A proline sits in a loop just ahead of a helix on our target, a UPF0033 domain-containing protein from Betaproteobacteria. The binder is an antibody Fv.

Target: MSEKHSYVLEVDASGLVCPLPILKAKKALSTIESGQVLKVITTDKNAIKDFQAFSAQTKNELVAQEVLGASTVHYLKRR

Starting binder: VH: EVQLVQSGAEVKKPGSSVKVSCKASGGTFRDHSFSWVRQAPGQGLEWMGVIYTFIGRTNYAQKFQGRVTITADESTSTAYMELSSLRSEDTAVYYCAREDYSDTRISLVYWGQGTLVTVSS VL: NFMLTQPHSVSESPGKTVTISCTRSSGSIGSGPVQWYQQRPGSAPTTVIYENSKRMSGVPDRFSGSIDSSSNSASLTISGLKTEDEADYYCQSYDEIREIWVFGGGTKLTVL

Modelled complex:
């Protein structure tokens, strides 16, 4: 019943390795409006730290990261 | 049109360092990763490492770990490779190369003109 | 790590067809994209094929690339061979586990 975070777009980047999850997320962010949230699903071992670095460099807010088994879900709010 | 222009040839003494630059044009600098590849006289191509400019993370070939540093400067659209503790076997042409991306694939497609580094006593 | 093995040299006459092989030692040839580079003496490498079979802009259609999963290899085929095709040719692929680019040893093509 509970989605902890609302979002307007979901991108499945599972199975992709660095740098593709970040580049896919960057492309998707350009298609949504400022203040809207993108959900990104990843399995890449570097994704947690890479999305933190991406958020810091681009000022797209990393609202949450949720580890779900072999996957991590990232919520990015467009600046 | 993509263009990678590298700094000029250098002559170095053993034990010193060299820093080679690669100025990129033809696209958004932060959308791409930059690799460095070297070629000793009469030899094949050898990958040294990469910088993912959009996150600042590097990855180096094990052979060069501890001696190579790859950096990038977005304000000048320039990538750099610094190799320390130079030896005569580091004499080579050093190339920068830029990654290109599709939805699920990565290709190393665009090359600089190369920079000859000669290490001699 | 995997290796990419190429023949050291190949030769063929003008107008004929040559195929340069690139065999991957472990893991699937299809798991990473294959590029082919041409390098003329004294020059930087230039890309002729990327993503297994796509030609770079300005590369003649007599150059073609393919992969073959049964032999775990990639191939560069040059038909209608011309003297200007004389060069070194390198294959390359990506090791996704180690995040590194792997080059083949290179093949010297002589056009006689």
């Amino acid at each position: 019943m509970s989605e902890k975070h609302s979002y307007v777009l979901e991108v499945d980047a599972s199975g992709l390795v660095c740098p593709l999850p970040i580049l896919k997320a960057k492309k998707a962010l350009s298609t949504i409006e400022s203040g809207q949230v993108l959900k990104v699903i990843t399995t890449d071992k570097n994704a947690i730290k890479d999305f933190q670095a991406f958020s810091a460099q681009t000022k797209n807010e990393l609202v949450a990261q949720e580890v779900l088994g072999a996957s991590t879900v990232h919520y990015l709010k467009r600046r | 049109e993509v263009q990678l222009v590298q700094s000029g040839a250098e002559v170095k003494k053993p034990g010193s360092s060299v820093k080679v630059s690669c100025k990129a044009s033809g696209g958004t600098f932060r959308d791409h990763s930059f690799s460095w590849v070297r070629q000793a006289p009469g030899q094949g191509l050898e990958w040294m490492g990469v910088i993912y400019t959009f996150i600042g993370r590097t990855n180096y070939a094990q052979k060069f770990q501890g001696r190579v540093t790859i950096t990038a400067d977005e304000s000048t659209s320039t990538a750099y490779m610094e190799l320390s503790s130079l030896r005569s076997e580091d004499t080579a042409v050093y190339y920068c190369a830029r990654e290109d991306y599709s939805d699920t694939r990565i290709s190393l497609v665009y090359w600089g003109q190369g920079t000859l580094v000669t290490v001699s006593s | 790590n995997f290796m990419l093995t190429q023949p050291h040299s190949v030769s063929e006459s003008p107008g004929k067809t040559v195929t340069i092989s690139c065999t991957r030692s472990s893991g699937s040839i299809g798991s990473g994209p294959v590029q082919w580079y041409q390098q003329r003496p004294g020059s930087a490498p230039t890309t002729v094929i990327y993503e297994n079979s796509k030609r770079m802009s300005g590369v003649p259609d007599r150059f073609s690339g393919s992969i073959d999963s049964s032999s775990n290899s990639a191939s560069l085929t040059i038909s209608g061979l011309k003297t200007e095709d004389e060069a070194d040719y390198y294959c390359q692929s990506y090791d996704e586990i180690r995040e590194i680019w792997v080059f083949g040893g290179g093949t010297k093509l002589t056009v006689l």

All structures and effects on binding are computed, not measured. HC and LC mark the binder's heavy and light chains, each numbered sequentially. Each mutant is built on and compared with the reference, the best design so far.

## Mutant 1

Let's talk about HC F54H+G56A+Y101W. It is predicted to hurt binding badly. In the reference, HC F54 and Y101 together cover target P19, L20, I22 and L23, while HC G56 grazes target Q57. The mutant cannot be placed reliably, so we can only suspect that polar histidine or added bulk suits this hydrophobic patch poorly.

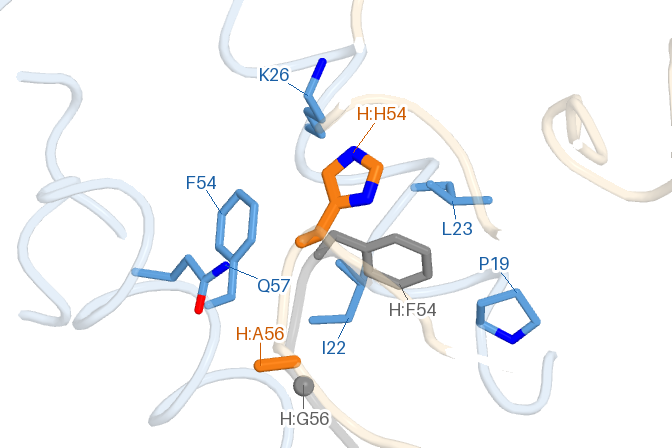
HC F54H+G56A near target P19, I22 and Q57, with old side chains gray, new ones orange and target residues blue. Dashes in these pictures mark polar contacts in a single prediction; the text counts only contacts that most of the models share.

## Mutant 2

In terms of predicted binding, HC D31Y+R57L + LC E96Y makes the binder far inferior to the reference. It removes two salt bridges, HC D31 to target K26 and HC R57 to target D50, and replaces the glutamate lying against target V17. Losing the charge pairs plausibly matters, but the new contacts are uncertain.

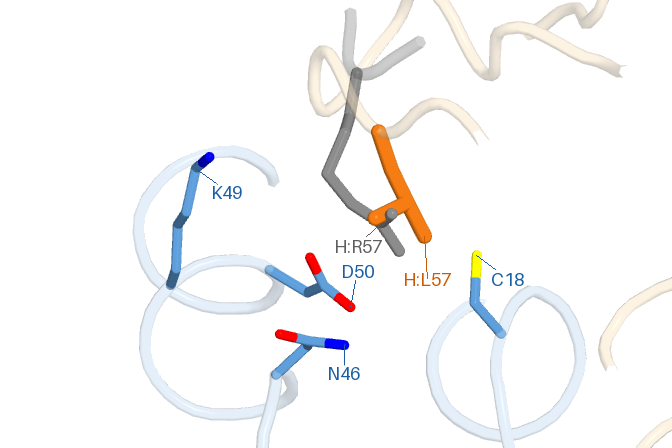
HC R57L near target N46, K49 and D50.

## Mutant 3

With HC S33G+F34Y+F54I, predicted affinity rises. HC I54 keeps target I22 and L23 but trades target P19 for F54, and HC D31 gains contact with target L23. A branched aliphatic side chain may fit between these helices better than a ring, though HC G33 and Y34, without steady contacts, could contribute indirectly. This becomes the reference.

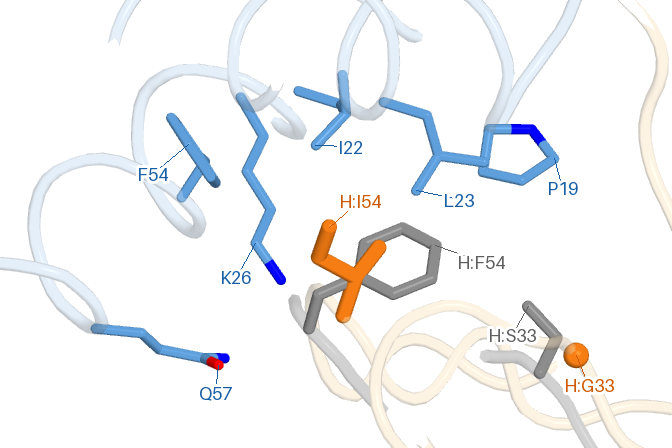
HC S33G+F54I near target P19, I22, L23 and F54.

## Mutant 4

Modelled engagement of the target by HC S102G+R105N persists essentially unchanged. Both positions only brush target L20, before and after, which may explain their tolerance. We keep the reference.

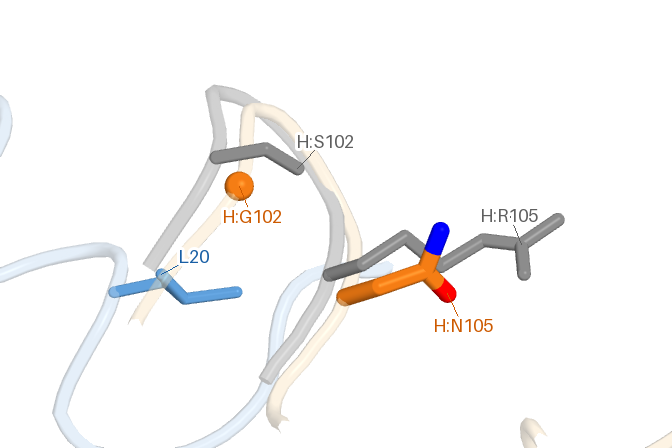
HC S102G+R105N near target L20.

## Mutant 5

Consider HC R30N+I54L+I55L. It is expected to hurt binding. HC positions 30 and 55 lose their hydrogen bonds to target Q57, and HC L54 holds target F54 but releases I22 and L23. Leucine is about as hydrophobic as isoleucine, so the lost packing probably reflects shape.

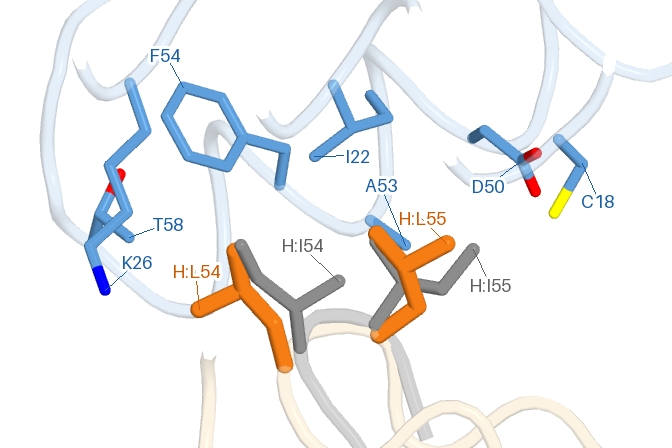
HC I54L+I55L near target I22, D50 and F54.

## Mutant 6

HC E99Y+T104L makes the binder far inferior in computed binding. HC position 104 shifts from target L16 to K24, and HC position 99 loses its light touch on target P19. The hydrogen bond from HC R30 to target Q57 also disappears, suggesting that the larger side chains disturb the wider fit.

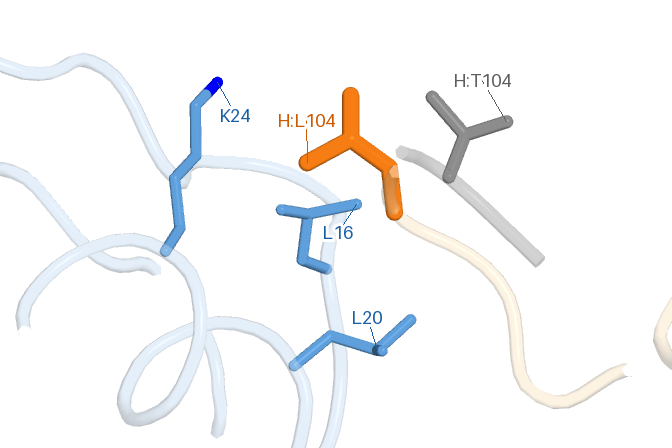
HC T104L near target L16, L20 and K24.

## Mutant 7

With HC D31A+I54M+R57Y, predicted affinity falls sharply, and no dependable bound structure emerges. As in mutant 2, the charged partners of target K26 and D50 are gone. Flexible methionine may also fill the space beside target I22 less well.

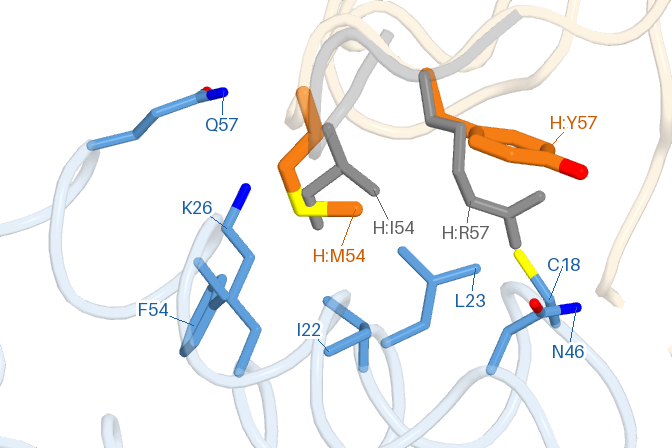
HC I54M+R57Y, laid onto the reference's pose, near target I22, N46 and F54.

## Mutant 8

Modelled engagement by HC T53P + LC E99Q intensifies. LC E99 sits near the like charge of target D44; neutral glutamine hydrogen-bonds to it and keeps the bond to target N46. HC P53 makes no steady contact but may stiffen its loop. Either could explain the gain, which comes although HC R30 loses target Q57 and HC I54 loses target L23. We carry both mutations forward.

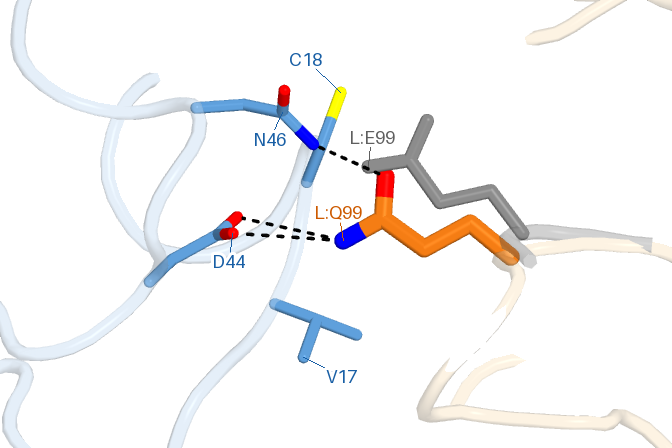
LC E99Q near target D44 and N46.

## Mutant 9

Let's talk about HC R57K+R105Y. It leaves predicted binding about the same. Lysine gives up arginine's packing against target C18, N46 and D50 but preserves the D50 salt bridge, perhaps the part that counts. HC position 105 still only skims target L20. The reference stands.

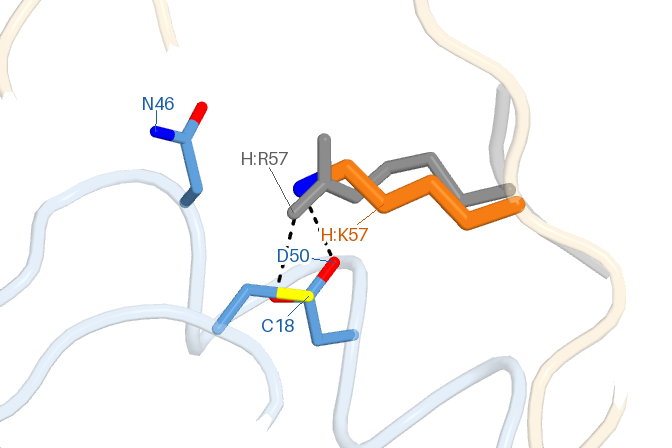
HC R57K near target C18, N46 and D50.

## Mutant 10

For modelled binding, HC I54V+E99R+T104S is far inferior to the reference. Valine reaches target I22 but no longer F54, and serine loosens the contact with target L16. Each lacks a carbon that may be needed for packing, though the charge reversal at HC position 99 could also be responsible.

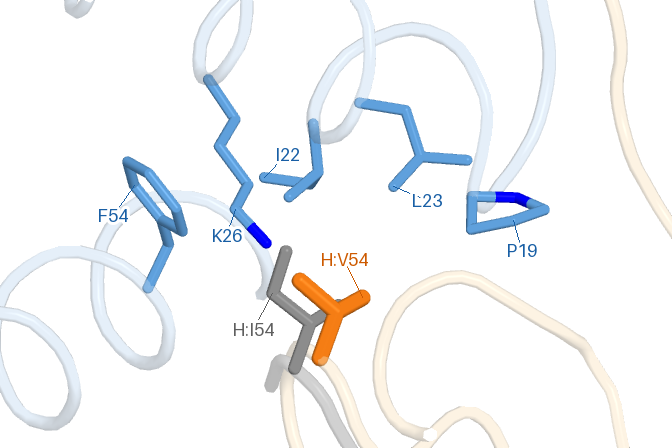
HC I54V near target I22 and F54.

## Mutant 11

With HC R57K + LC P33A, expected affinity rises. Lysine retains the salt bridge to target D50, and HC D103 gains a backbone hydrogen bond to target K24. Since the same lysine brings no gain in mutant 9, LC A33 may help indirectly, but neither it nor the original proline steadily touches the target. This is our new reference.

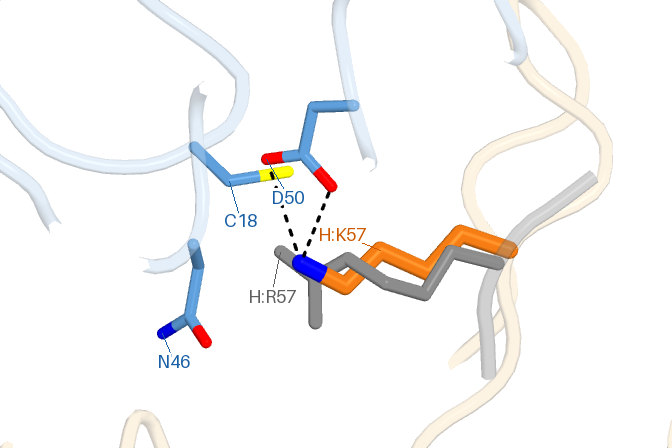
HC R57K beside target C18, N46 and D50.

## Mutant 12

Computed engagement by HC I54F+K57Y+R105I wanes sharply. Tyrosine cannot form the salt bridge to target D50, and phenylalanine returns to target P19 and L23 at the expense of target F54. HC position 105 stays peripheral, so the other two are likelier causes.

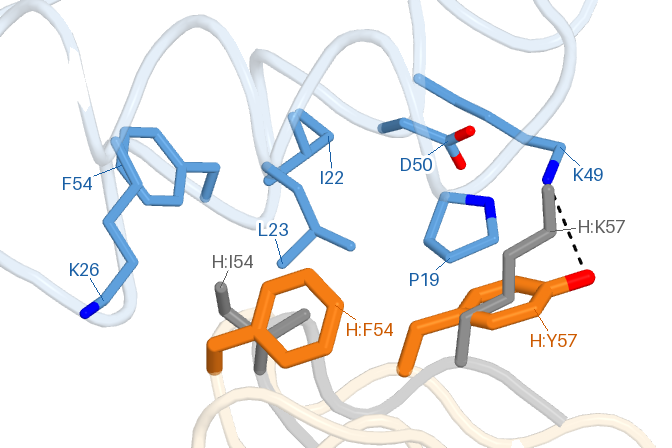
HC I54F+K57Y near target P19, D50 and F54.

## Mutant 13

Take HC K57L+T104S. It is predicted to hurt binding. Leucine leaves target D50 without its charged partner, and serine scarcely reaches target L16. HC D103 also loses its hydrogen bond and salt bridge to target K24, so the cost may be spread over several sites.

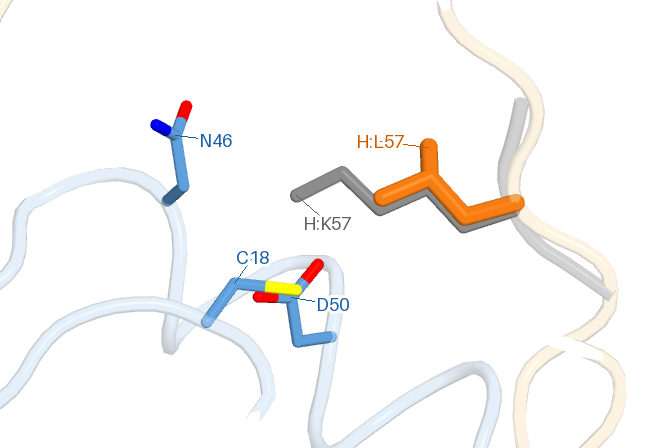
HC K57L near target C18 and D50.

## Mutant 14

In predicted binding, HC I54F+S102T + LC Q99N is far inferior to the reference. Phenylalanine again misses target F54. Asparagine keeps the hydrogen bond to target N46 but seems too short to reach D44 as well. HC position 102 still just grazes target L20.

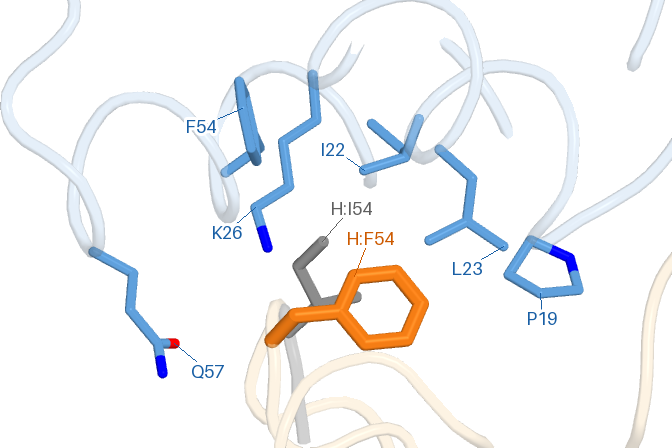
HC I54F near target P19, I22, L23 and F54.

## Mutant 15

With HC E99V+D103Q, computed affinity falls steeply. Glutamine loses both the salt bridge and the backbone hydrogen bond to target K24. Valine gives up only a faint contact with target P19, so its direct contacts would explain little of the drop.

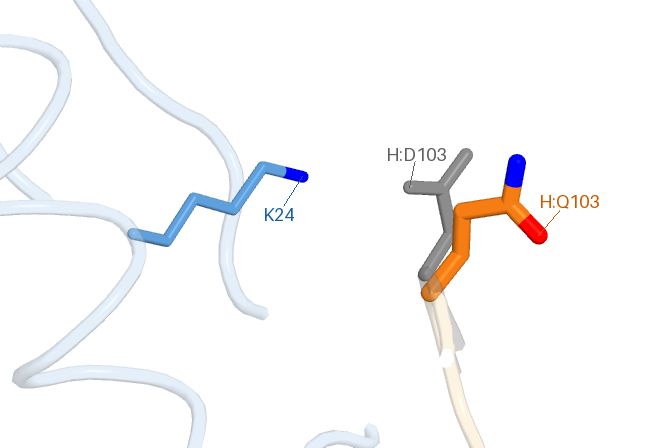
HC D103Q near target K24.

## Mutant 16

Predicted engagement by HC G56M+D103A holds roughly steady. Methionine, like glycine, merely brushes target Q57. Alanine loses the salt bridge to target K24 but keeps the backbone hydrogen bond. That bridge therefore looks dispensable, which points to the backbone bond or HC E99 in mutant 15. Neither mutation is kept.

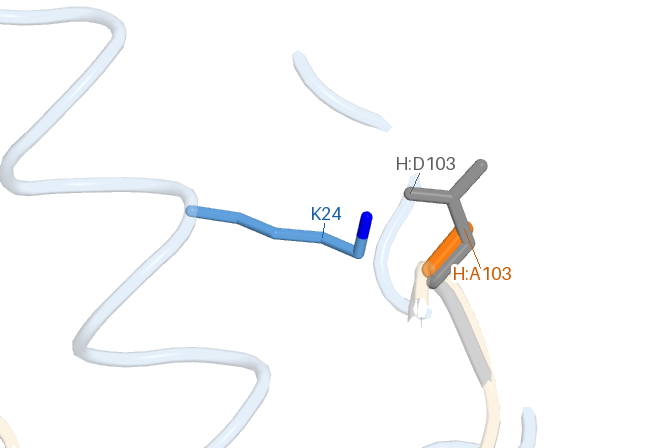
HC D103A near target K24.

## Mutant 17

Let's talk about HC P53T+I54F+T104S. It is expected to hurt binding badly. HC position 54 loses target F54, HC position 104 slackens against target L16, and the backbone bond to target K24 disappears. HC position 53 has no steady contact either way, though removing proline may loosen its loop.

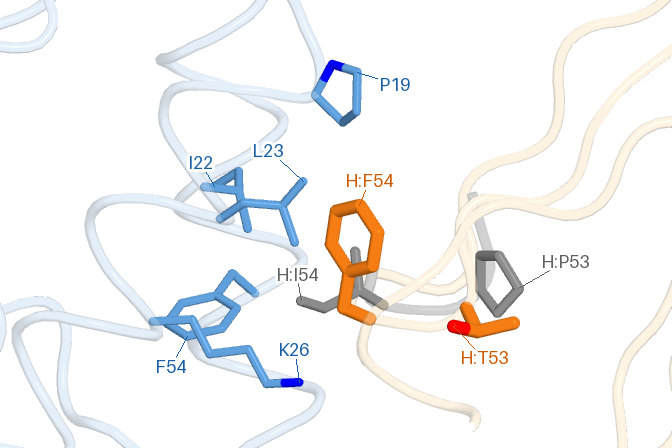
HC P53T+I54F near target P19, I22 and F54.

## Mutant 18

HC E99V + LC Q99H makes the binder far inferior in modelled binding. Histidine bonds to target N46 but not D44, and HC Y52 loses target C18. Every mutant replacing HC E99 fares much worse, although that glutamate hardly touches the target. It may support its loop's shape, but it is never mutated alone.

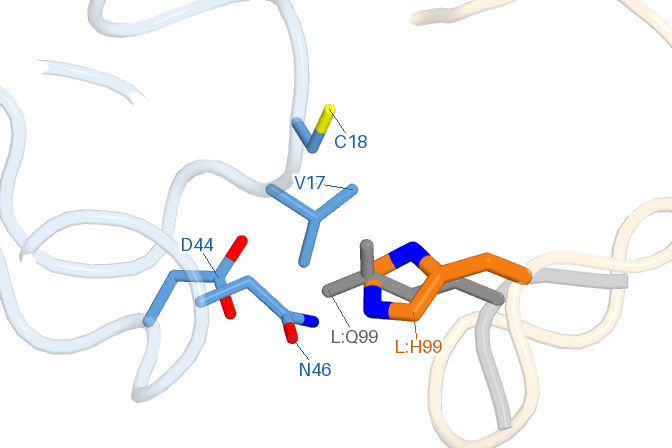
LC Q99H near target D44 and N46.

## What this target wants

The best design is mutant 11, carrying HC S33G+F34Y+T53P+F54I+R57K and LC P33A+E99Q. Its interface is confidently modelled, and its predicted binding is far better than the start's.

Final binder: VH: EVQLVQSGAEVKKPGSSVKVSCKASGGTFRDHGYSWVRQAPGQGLEWMGVIYPIIGKTNYAQKFQGRVTITADESTSTAYMELSSLRSEDTAVYYCAREDYSDTRISLVYWGQGTLVTVSS VL: NFMLTQPHSVSESPGKTVTISCTRSSGSIGSGAVQWYQQRPGSAPTTVIYENSKRMSGVPDRFSGSIDSSSNSASLTISGLKTEDEADYYCQSYDEIRQIWVFGGGTKLTVL

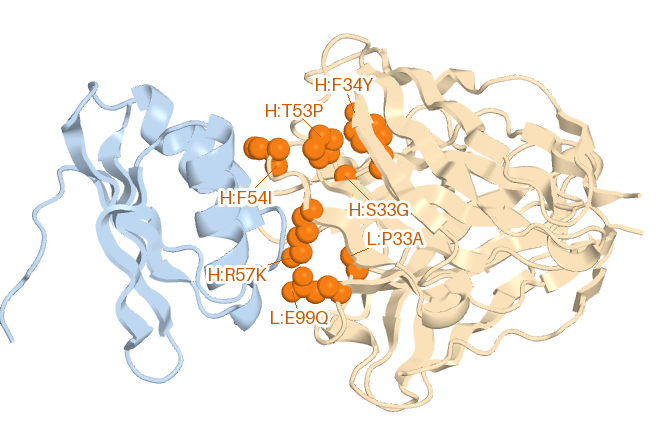
The final complex, target pale blue and binder pale orange, with mutated side chains as orange spheres.

Because mutations come in groups, individual preferences are inferences. The predictions favor a hydrophobic centre: isoleucines at HC 54 and 55 against target I22 and F54, with HC Y52 and Y101 around target P19. Around it, they favor a positive charge at HC 57 for target D50, aspartate at HC 31 for target K26, glutamine at LC 99 for target D44 and N46, threonine at HC 104 for target L16, and a backbone bond from HC 103 to target K24.

HC 102 and 105 appear tolerant. The predictions argue against replacing HC E99, removing the charge at HC 57, placing an acid beside target D44, or exchanging HC I54 for a ring or a differently shaped aliphatic side chain.